Minibinder variants against CheW

The target was the bacterial chemotaxis protein CheW.

Target sequence: MTGKYFDTQQAAPPGVAGNIANRLLPTPIVIFILDDQRYGLALSAVERVVRVVDVTPLPKAPDIVSGVINVQGRIIPVVNVRRRFRRAEREAALSDQFIIARTSRRPVALVVDAVTGVLECPEGETIPPDAIVPGLEYVAGVVKLSDGMVLIHDLDRFLSLDEERVLHEAMANA

Starting minibinder: MKTREEQFREVLRAFKRHLELAPDPDVFDLDLSQELLPEGYRAIAFEKPDGSLQIVFLLADGGFFYIPFEEVKAEARALN

Backbone model:
């Protein structure tokens, strides 16, 4: 009975703790895909994963917000993660998924190509925020797997303070 | 400390009650599941594009179980 329902992948042990190590949690990681790239989020931040639905435009929203969706009566902003990660944008496909997750300020929806699994990751190699090269500004750490690497993203960085303020006003006036 | 086997049985006992209390036992009621799980546990529903459902049970110690909804139903019904 036991054992057959454990995680689908085992992360390699972390090799290094970084400057943000005081944020480290022995938390599982949700793995998602944008194009050929694997990304991760803390499982504890995820509320659910649902099939993509039509996004309603939100007037005066910041550019990073594609609009809003209604999840069981809750109006949730959709963050354009491709734009945030500086990836080529494309039209949403019916096979896309929304990750409904909470930042420290609000729930958000992330449009991703696919959620491929969950794995136990007691600790990855962390990347100090001030050491991150351009294009990796939203990465909190790196987990080394047997077949590659997964960049662990910090949801609280997905919206700048200015973007959060603009979003707050746009949602209050809609 | 609790073993993974003990934790899985806790999840199954909570889910067996979910099957007894849910208006439709073939529909996963996330809020009901959350009410019935032990303190510190969480249920997370992963709906795949084909409509099938995977449930993640996040445990209080940071571990998890990742199981198809149909299988957790079967396991809960087999629990004595």
């Amino acid at each position: 009975m036991t054992g057959k329902y454990f995680d689908t992948q085992q992360a390699a042990p972390p090799g290094v703790a970084g400057n943000i190590a005081n944020r480290l949690l022995p938390t599982p990681i949700v793995i998602f895909i944008l194009d050929d790239q694997r990304y991760g989020l803390a499982l504890s931040a995820v509320e659910r994963v649902v099939r993509v639905v039509d996004v309603t435009p939100l007037p005066k929203a910041p550019d990073i917000v594609s609009g809003v969706i209604n999840v069981q009566g809750r109006i949730i902003p959709v963050v354009n993660v491709r734009r945030r990660f500086r990836r080529a944008e494309r039209e949403a496909a019916l096979s896309d998924q929304f990750i409904i997750a909470r930042t420290s300020r609000r729930p958000v929806a992330l449009v991703v190509d696919a959620v491929t699994g969950v794995l136990e990751c007691p600790e990855g190699e962390t990347i100090p925020p001030d050491a991150i090269v351009p294009g990796l500004e939203y990465v909190a750490g790196v987990v080394k797997l047997s077949d590659g690497m997964v960049l662990i993203h910090d949801l609280d960085r997905f919206l700048s303070l200015d973007e959060e303020r603009v979003l707050h006003e746009a949602m209050a006036n809609a | 400390m609790k073993t993974r086997e003990e934790q899985f049985r806790e999840v199954l006992r909570a889910f067996k009650r979910h099957l007894e209390l849910a208006p439709d036992p073939d529909v996963f009621d996330l809020d009901l599941s959350q009410e019935l799980l032990p303190e510190g546990y969480r249920a997370i529903a992963f709906e795949k594009p084909d409509g099938s459902l995977q449930i993640v049970f996040l445990l209080a110690d940071g571990g998890f179980f990742y199981i198809p909804f149909e299988e957790v139903k079967a396991e809960a019904r087999a629990l004595n």

Every structure and outcome here was computed, and nothing was measured.

The first mutant changed binder arginine 42 to aspartate and ranked far worse than the starting design. Arg42, on the binder's first strand, had hydrogen bonded to the backbone of target Ser44 and Val46, and without it no reliable complex was predicted. Aspartate is short and cannot donate hydrogen bonds to backbone carbonyls, which probably explains the drop.

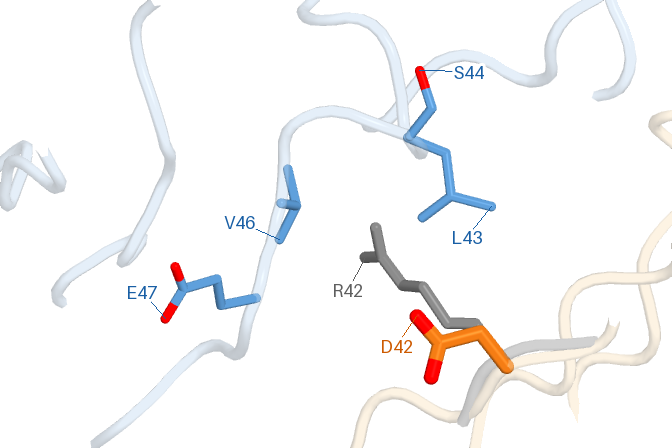
Arginine 42 to aspartate, overlaid on the starting pose, with the old side chain in gray, the new one in orange and target Leu43, Ser44, Val46 and Glu47 in blue. Each close-up shows one of several predicted models, with close polar atoms joined by dashes; the description keeps to bonds found in a majority of the models.

Arginine 4 to aspartate, combined with arginine 42 to tryptophan, scored far below the parent, meaning the best design so far. Arg4, in the binder's first helix, had rested against target Phe6. The mutant could not be placed with confidence. Losing the Arg42 hydrogen bonds was again a likely cause, although the two mutations were not separated.

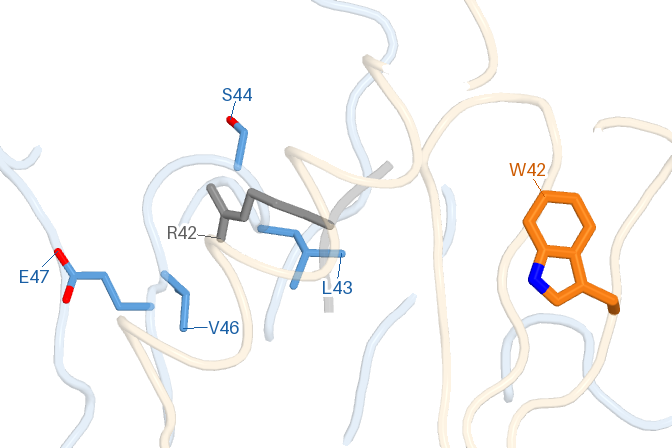
Arginine 42 to tryptophan, overlaid on the parent's pose beside target Leu43, Ser44, Val46 and Glu47.

Changing phenylalanine 46 to arginine put the design far behind in the prediction. From the first strand, Phe46 had reached into a patch formed by target Val30, Val49, Val115 and Val118. The mutant had no dependable binding mode, presumably because burying a charge among valines is costly.

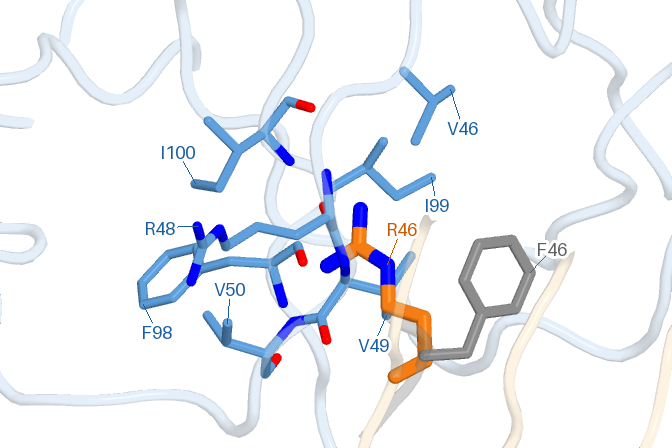
Phenylalanine 46 to arginine, overlaid on the parent's pose near target Val46, Arg48, Val49 and Val50.

Leucine 58 to histidine, on the second strand, ranked far better. Leucine had touched target Pro28 and Ser44, and histidine kept both while adding Leu43. Binder Arg42 moved a hydrogen bond from the backbone of target Ser44 to that of Leu43. Binder Glu47 also gained contact with target Val50, while binder Glu75 left target Tyr5. A flat, partly polar ring may suit this mixed surface, but these small changes hardly explained so large a gain. This mutant became the parent.

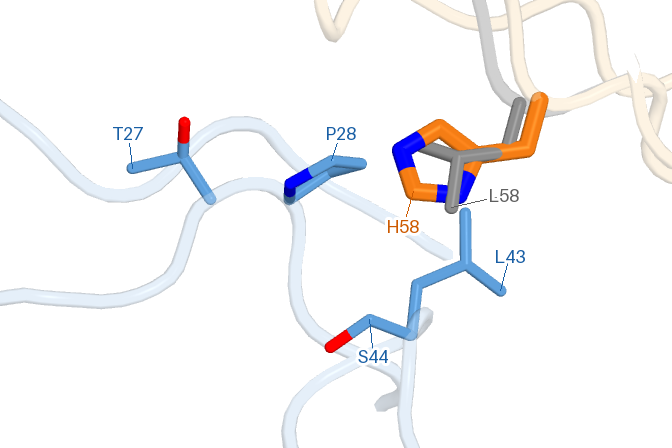
Leucine 58 to histidine, with target Thr27, Pro28, Leu43 and Ser44.

A mutant carrying arginine 42 to tyrosine and glutamate 47 to lysine came out far behind the new parent. Glu47, on the first strand, had paired its backbone with target Val49 and formed a salt bridge with target Arg51. No convincing complex emerged. Lysine would be expected to repel Arg51. Tyrosine removed a positive charge near target Arg102, but probably could not reproduce the hydrogen bonds of Arg42, so either mutation could have been responsible.

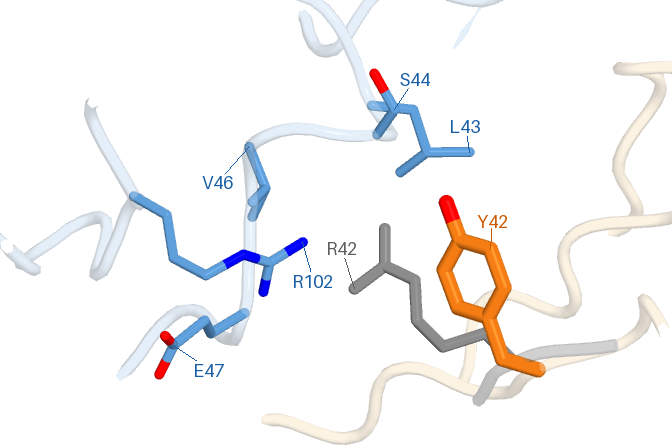
Arginine 42 to tyrosine, overlaid on the parent's pose with target Leu43, Ser44, Val46 and Arg102.

Glutamate 47 to valine scored about level with the parent and was not kept. Valine gave up the salt bridge and hydrogen bond to target Arg51 and the contact with Val50, yet still lay against Arg51 and retained its backbone bonds to target Val49 and Gln97. Elsewhere, binder Phe8 and Tyr66 picked up target Met1 and Thr8, respectively. The backbone at position 47 thus seemed to matter more than the negative charge.

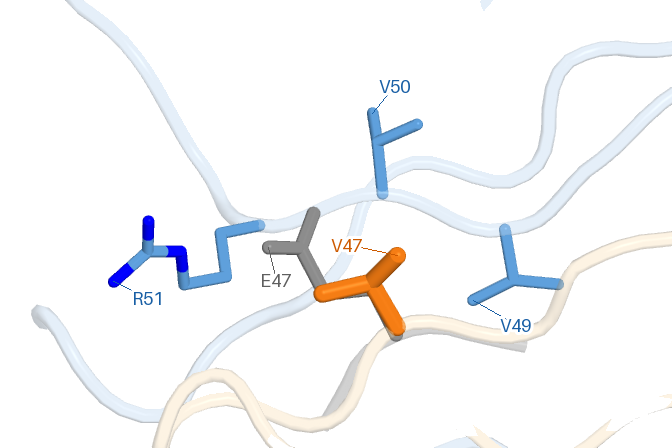
Glutamate 47 to valine, with target Val49, Val50 and Arg51.

Together, phenylalanine 46 to histidine and phenylalanine 64 to histidine ranked far worse. Phe64, on the third strand, had covered target Asp7, Pro28, Val118, Leu119 and Glu120, while Phe46 had occupied the valine patch. The mutant's placement was uncertain. Polar rings probably served these largely hydrophobic contacts poorly, though the share of each mutation was unknown.

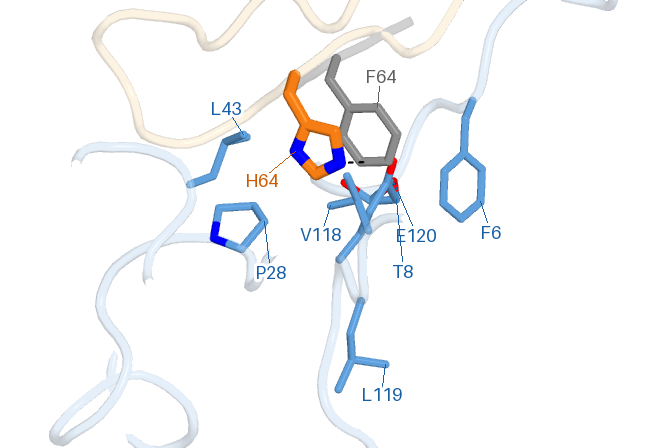
Phenylalanine 64 to histidine, with target Pro28, Leu43, Val118, Leu119 and Glu120.

With phenylalanine 46 to tryptophan and tyrosine 66 to arginine, the design scored far below the parent. Tryptophan stayed on the valine patch but traded target Val30 for Gly117. On the third strand, Arg66 preserved the backbone bond to target Tyr5 and lost tyrosine's packing against target Gly117 and Val118. Binder Glu47, Pro49 and Phe64 lost contacts too, although Phe64 gained target Leu43. An oversized ring, the missing tyrosine or both may have loosened the fit.

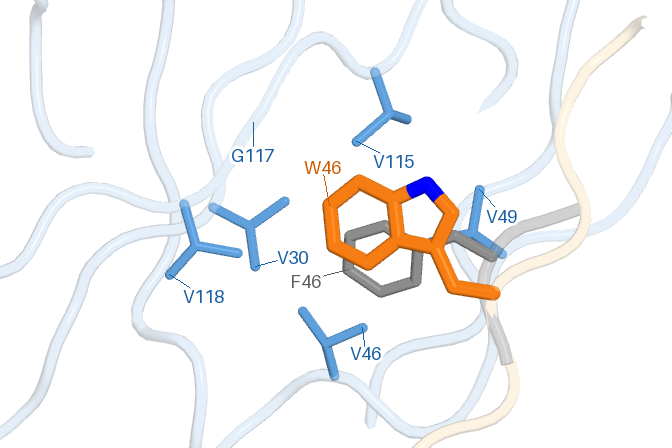
Phenylalanine 46 to tryptophan, with target Val30, Val49, Val115, Gly117 and Val118.

Phenylalanine 65 to isoleucine, also on the third strand, ranked worse. Both side chains lay against target Phe6, so the contacts alone did not explain the result. One aromatic ring may pack against another better than a branched aliphatic side chain does here.

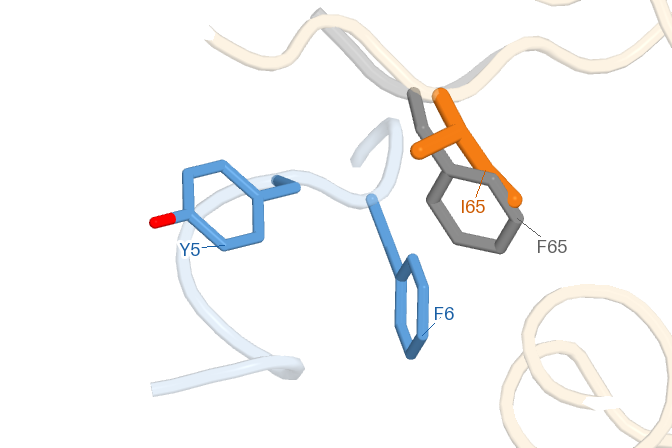
Phenylalanine 65 to isoleucine, with target Tyr5 and Phe6.

Alanine 45 to proline, paired with phenylalanine 46 to isoleucine, came out ahead. On the first strand, Pro45 kept the backbone hydrogen bond to target Val49, which proline can accept through its carbonyl, and added packing against target Arg48. Ile46 held on to target Val49 and Val115 but no longer reached Val30 or Val118. Binder Ile44 gained contact with target Val46, and binder Lys48 bonded to the backbone of target Val115. Proline's rigidity and isoleucine's preference for strands could both have helped, but neither mutation was tested alone. Both were carried forward in the new parent.

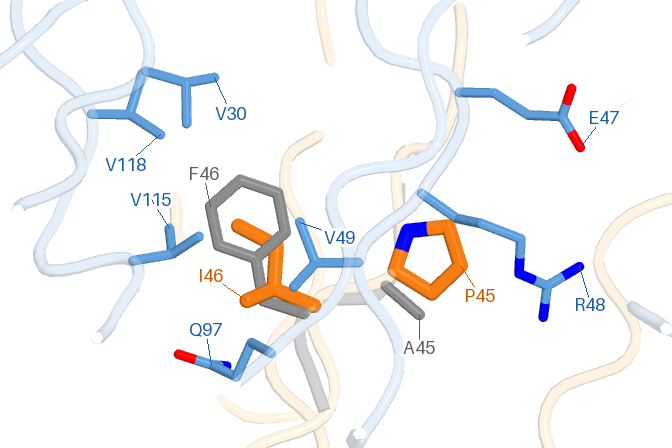
Alanine 45 to proline and phenylalanine 46 to isoleucine, with target Val30, Arg48, Val49, Val115 and Val118.

Returning histidine 58 to leucine left the ranking about unchanged. Histidine now touched target Leu43 and Ser44, and leucine added Pro28. Binder Arg42 switched back from target Leu43 to Ser44, and binder Glu71 formed a salt bridge with target Lys4. The earlier advantage of histidine apparently depended on its surroundings, which now included Pro45 and Ile46. The parent kept His58.

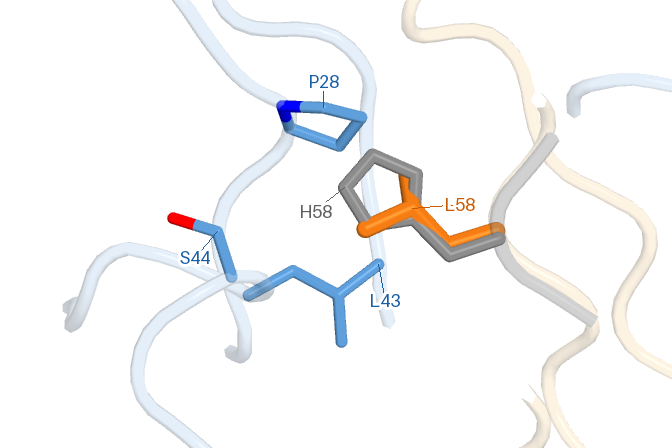
Histidine 58 to leucine, with target Pro28, Leu43 and Ser44.

The mutant with lysine 48 to leucine and valine 56 to tryptophan scored below the parent. Leu48, at the end of the first strand, lost the bond to target Val115 and only grazed the surface. Trp56, on the second strand, extended beyond target Leu43 to Pro28 and Val118. The binder shifted, with its Ile46 leaving target Val115 and its Arg4 exchanging target Phe6 for a salt bridge with Asp7. Tryptophan's bulk may have pushed it out of position.

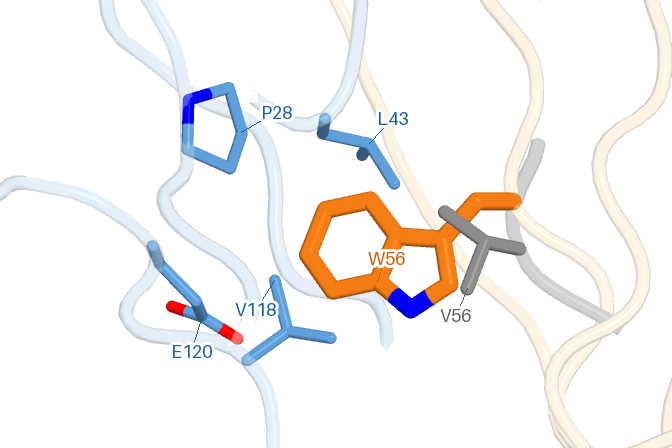
Valine 56 to tryptophan, with target Pro28, Leu43, Val118 and Glu120.

Arginine 4 to serine ranked about the same as the parent and was not adopted. Serine still touched target Phe6, although binder Tyr66 lost its backbone bond to target Tyr5. A long, charged side chain appeared unnecessary at this helix position.

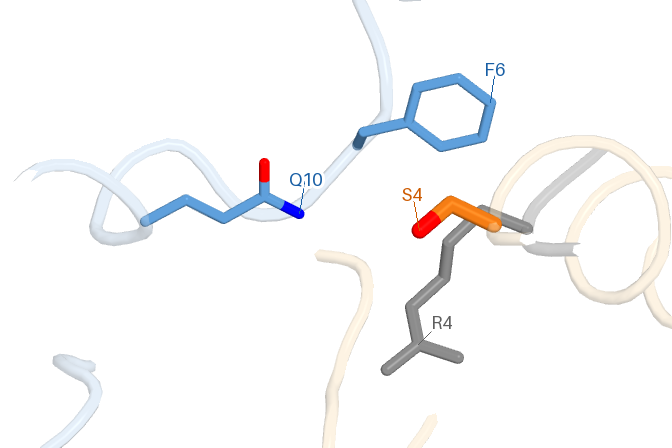
Arginine 4 to serine, with target Phe6 and Gln10.

Lysine 48 to tyrosine came out roughly even, and the parent stayed unchanged. Tyrosine lost the hydrogen bond to target Val115 and only brushed that residue, Arg51 and Gln97, while binder Glu71 gained a salt bridge with target Lys4. The lysine's bond seemed dispensable, which made Trp56 the likelier cause of the drop seen alongside Leu48.

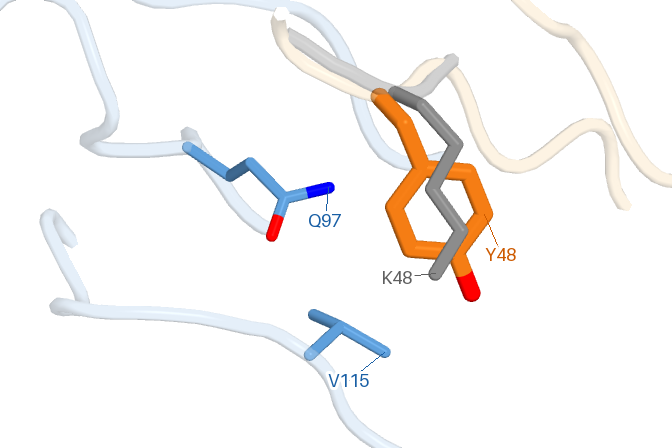
Lysine 48 to tyrosine, with target Gln97 and Val115.

Combining isoleucine 46 to alanine with histidine 58 to tyrosine gave a mutant that ranked far worse. It could not be positioned reliably on the target. Alanine was probably too small to replace isoleucine against target Val49 and Val115, and tyrosine may have crowded target Leu43 and Ser44, but the effects could not be told apart.

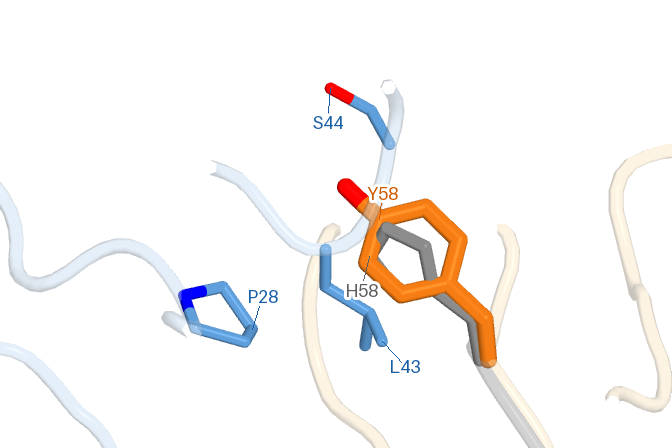
Histidine 58 to tyrosine, overlaid on the parent's pose with target Pro28, Leu43 and Ser44.

Proline 45 to serine with histidine 58 to arginine fell behind the parent. Serine maintained the backbone bond to target Val49 but lost the packing against Arg48, while Arg58 touched the same residues as histidine. The hydrogen bonds from binder Arg42 to target Leu43 and from binder Lys48 to target Val115 also disappeared. The result was consistent with a useful role for proline, though the flexible, charged arginine could also have contributed.

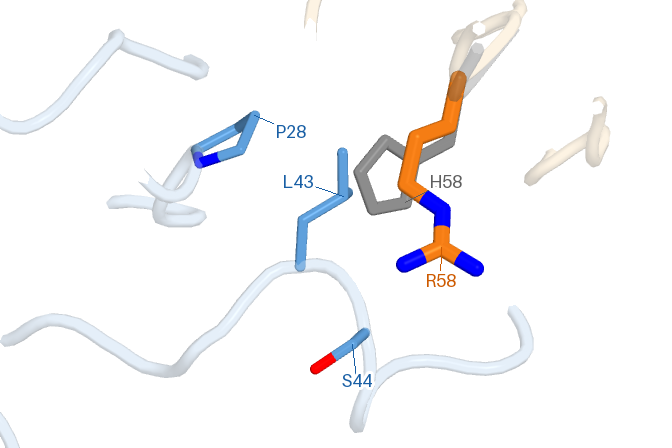
Histidine 58 to arginine, with target Pro28, Leu43 and Ser44.

The best design overall carried alanine 45 to proline, phenylalanine 46 to isoleucine and leucine 58 to histidine. It ranked far better than the start, and its interface was predicted with confidence.

Final sequence: MKTREEQFREVLRAFKRHLELAPDPDVFDLDLSQELLPEGYRAIPIEKPDGSLQIVFHLADGGFFYIPFEEVKAEARALN

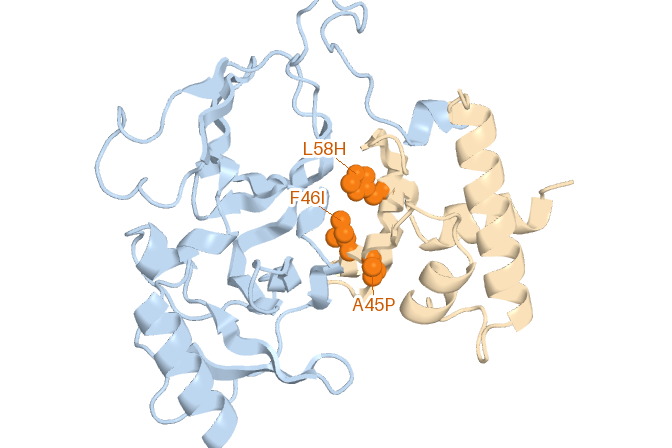
The final complex, with the target in pale blue, the binder in pale orange and the mutated Pro45, Ile46 and His58 side chains as orange spheres.

The predictions favored a binder whose first strand paired with target Val49 through the backbone of positions 45 and 47, with arginine at 42 bonding to the target backbone around Leu43 and Val46. Binder position 46 called for a substantial hydrophobic side chain on the valine patch, either phenylalanine or, in the best combination, isoleucine next to Pro45. On the third strand, the favored designs kept aromatic residues at 64 to 66, with Phe64 against target Pro28 and Val118 and Phe65 against target Phe6. Histidine suited binder position 58, although leucine matched it once Pro45 and Ile46 were present, and positions 4, 47 and 48 each tolerated an uncharged replacement.

The clearest things to avoid were aspartate at 42, arginine at 46 and isoleucine at 65. On the weaker evidence of double mutants, the predictions also disfavored aromatic residues at 42, tiny, polar or oversized ones at 46, lysine at 47 and bulk at 56.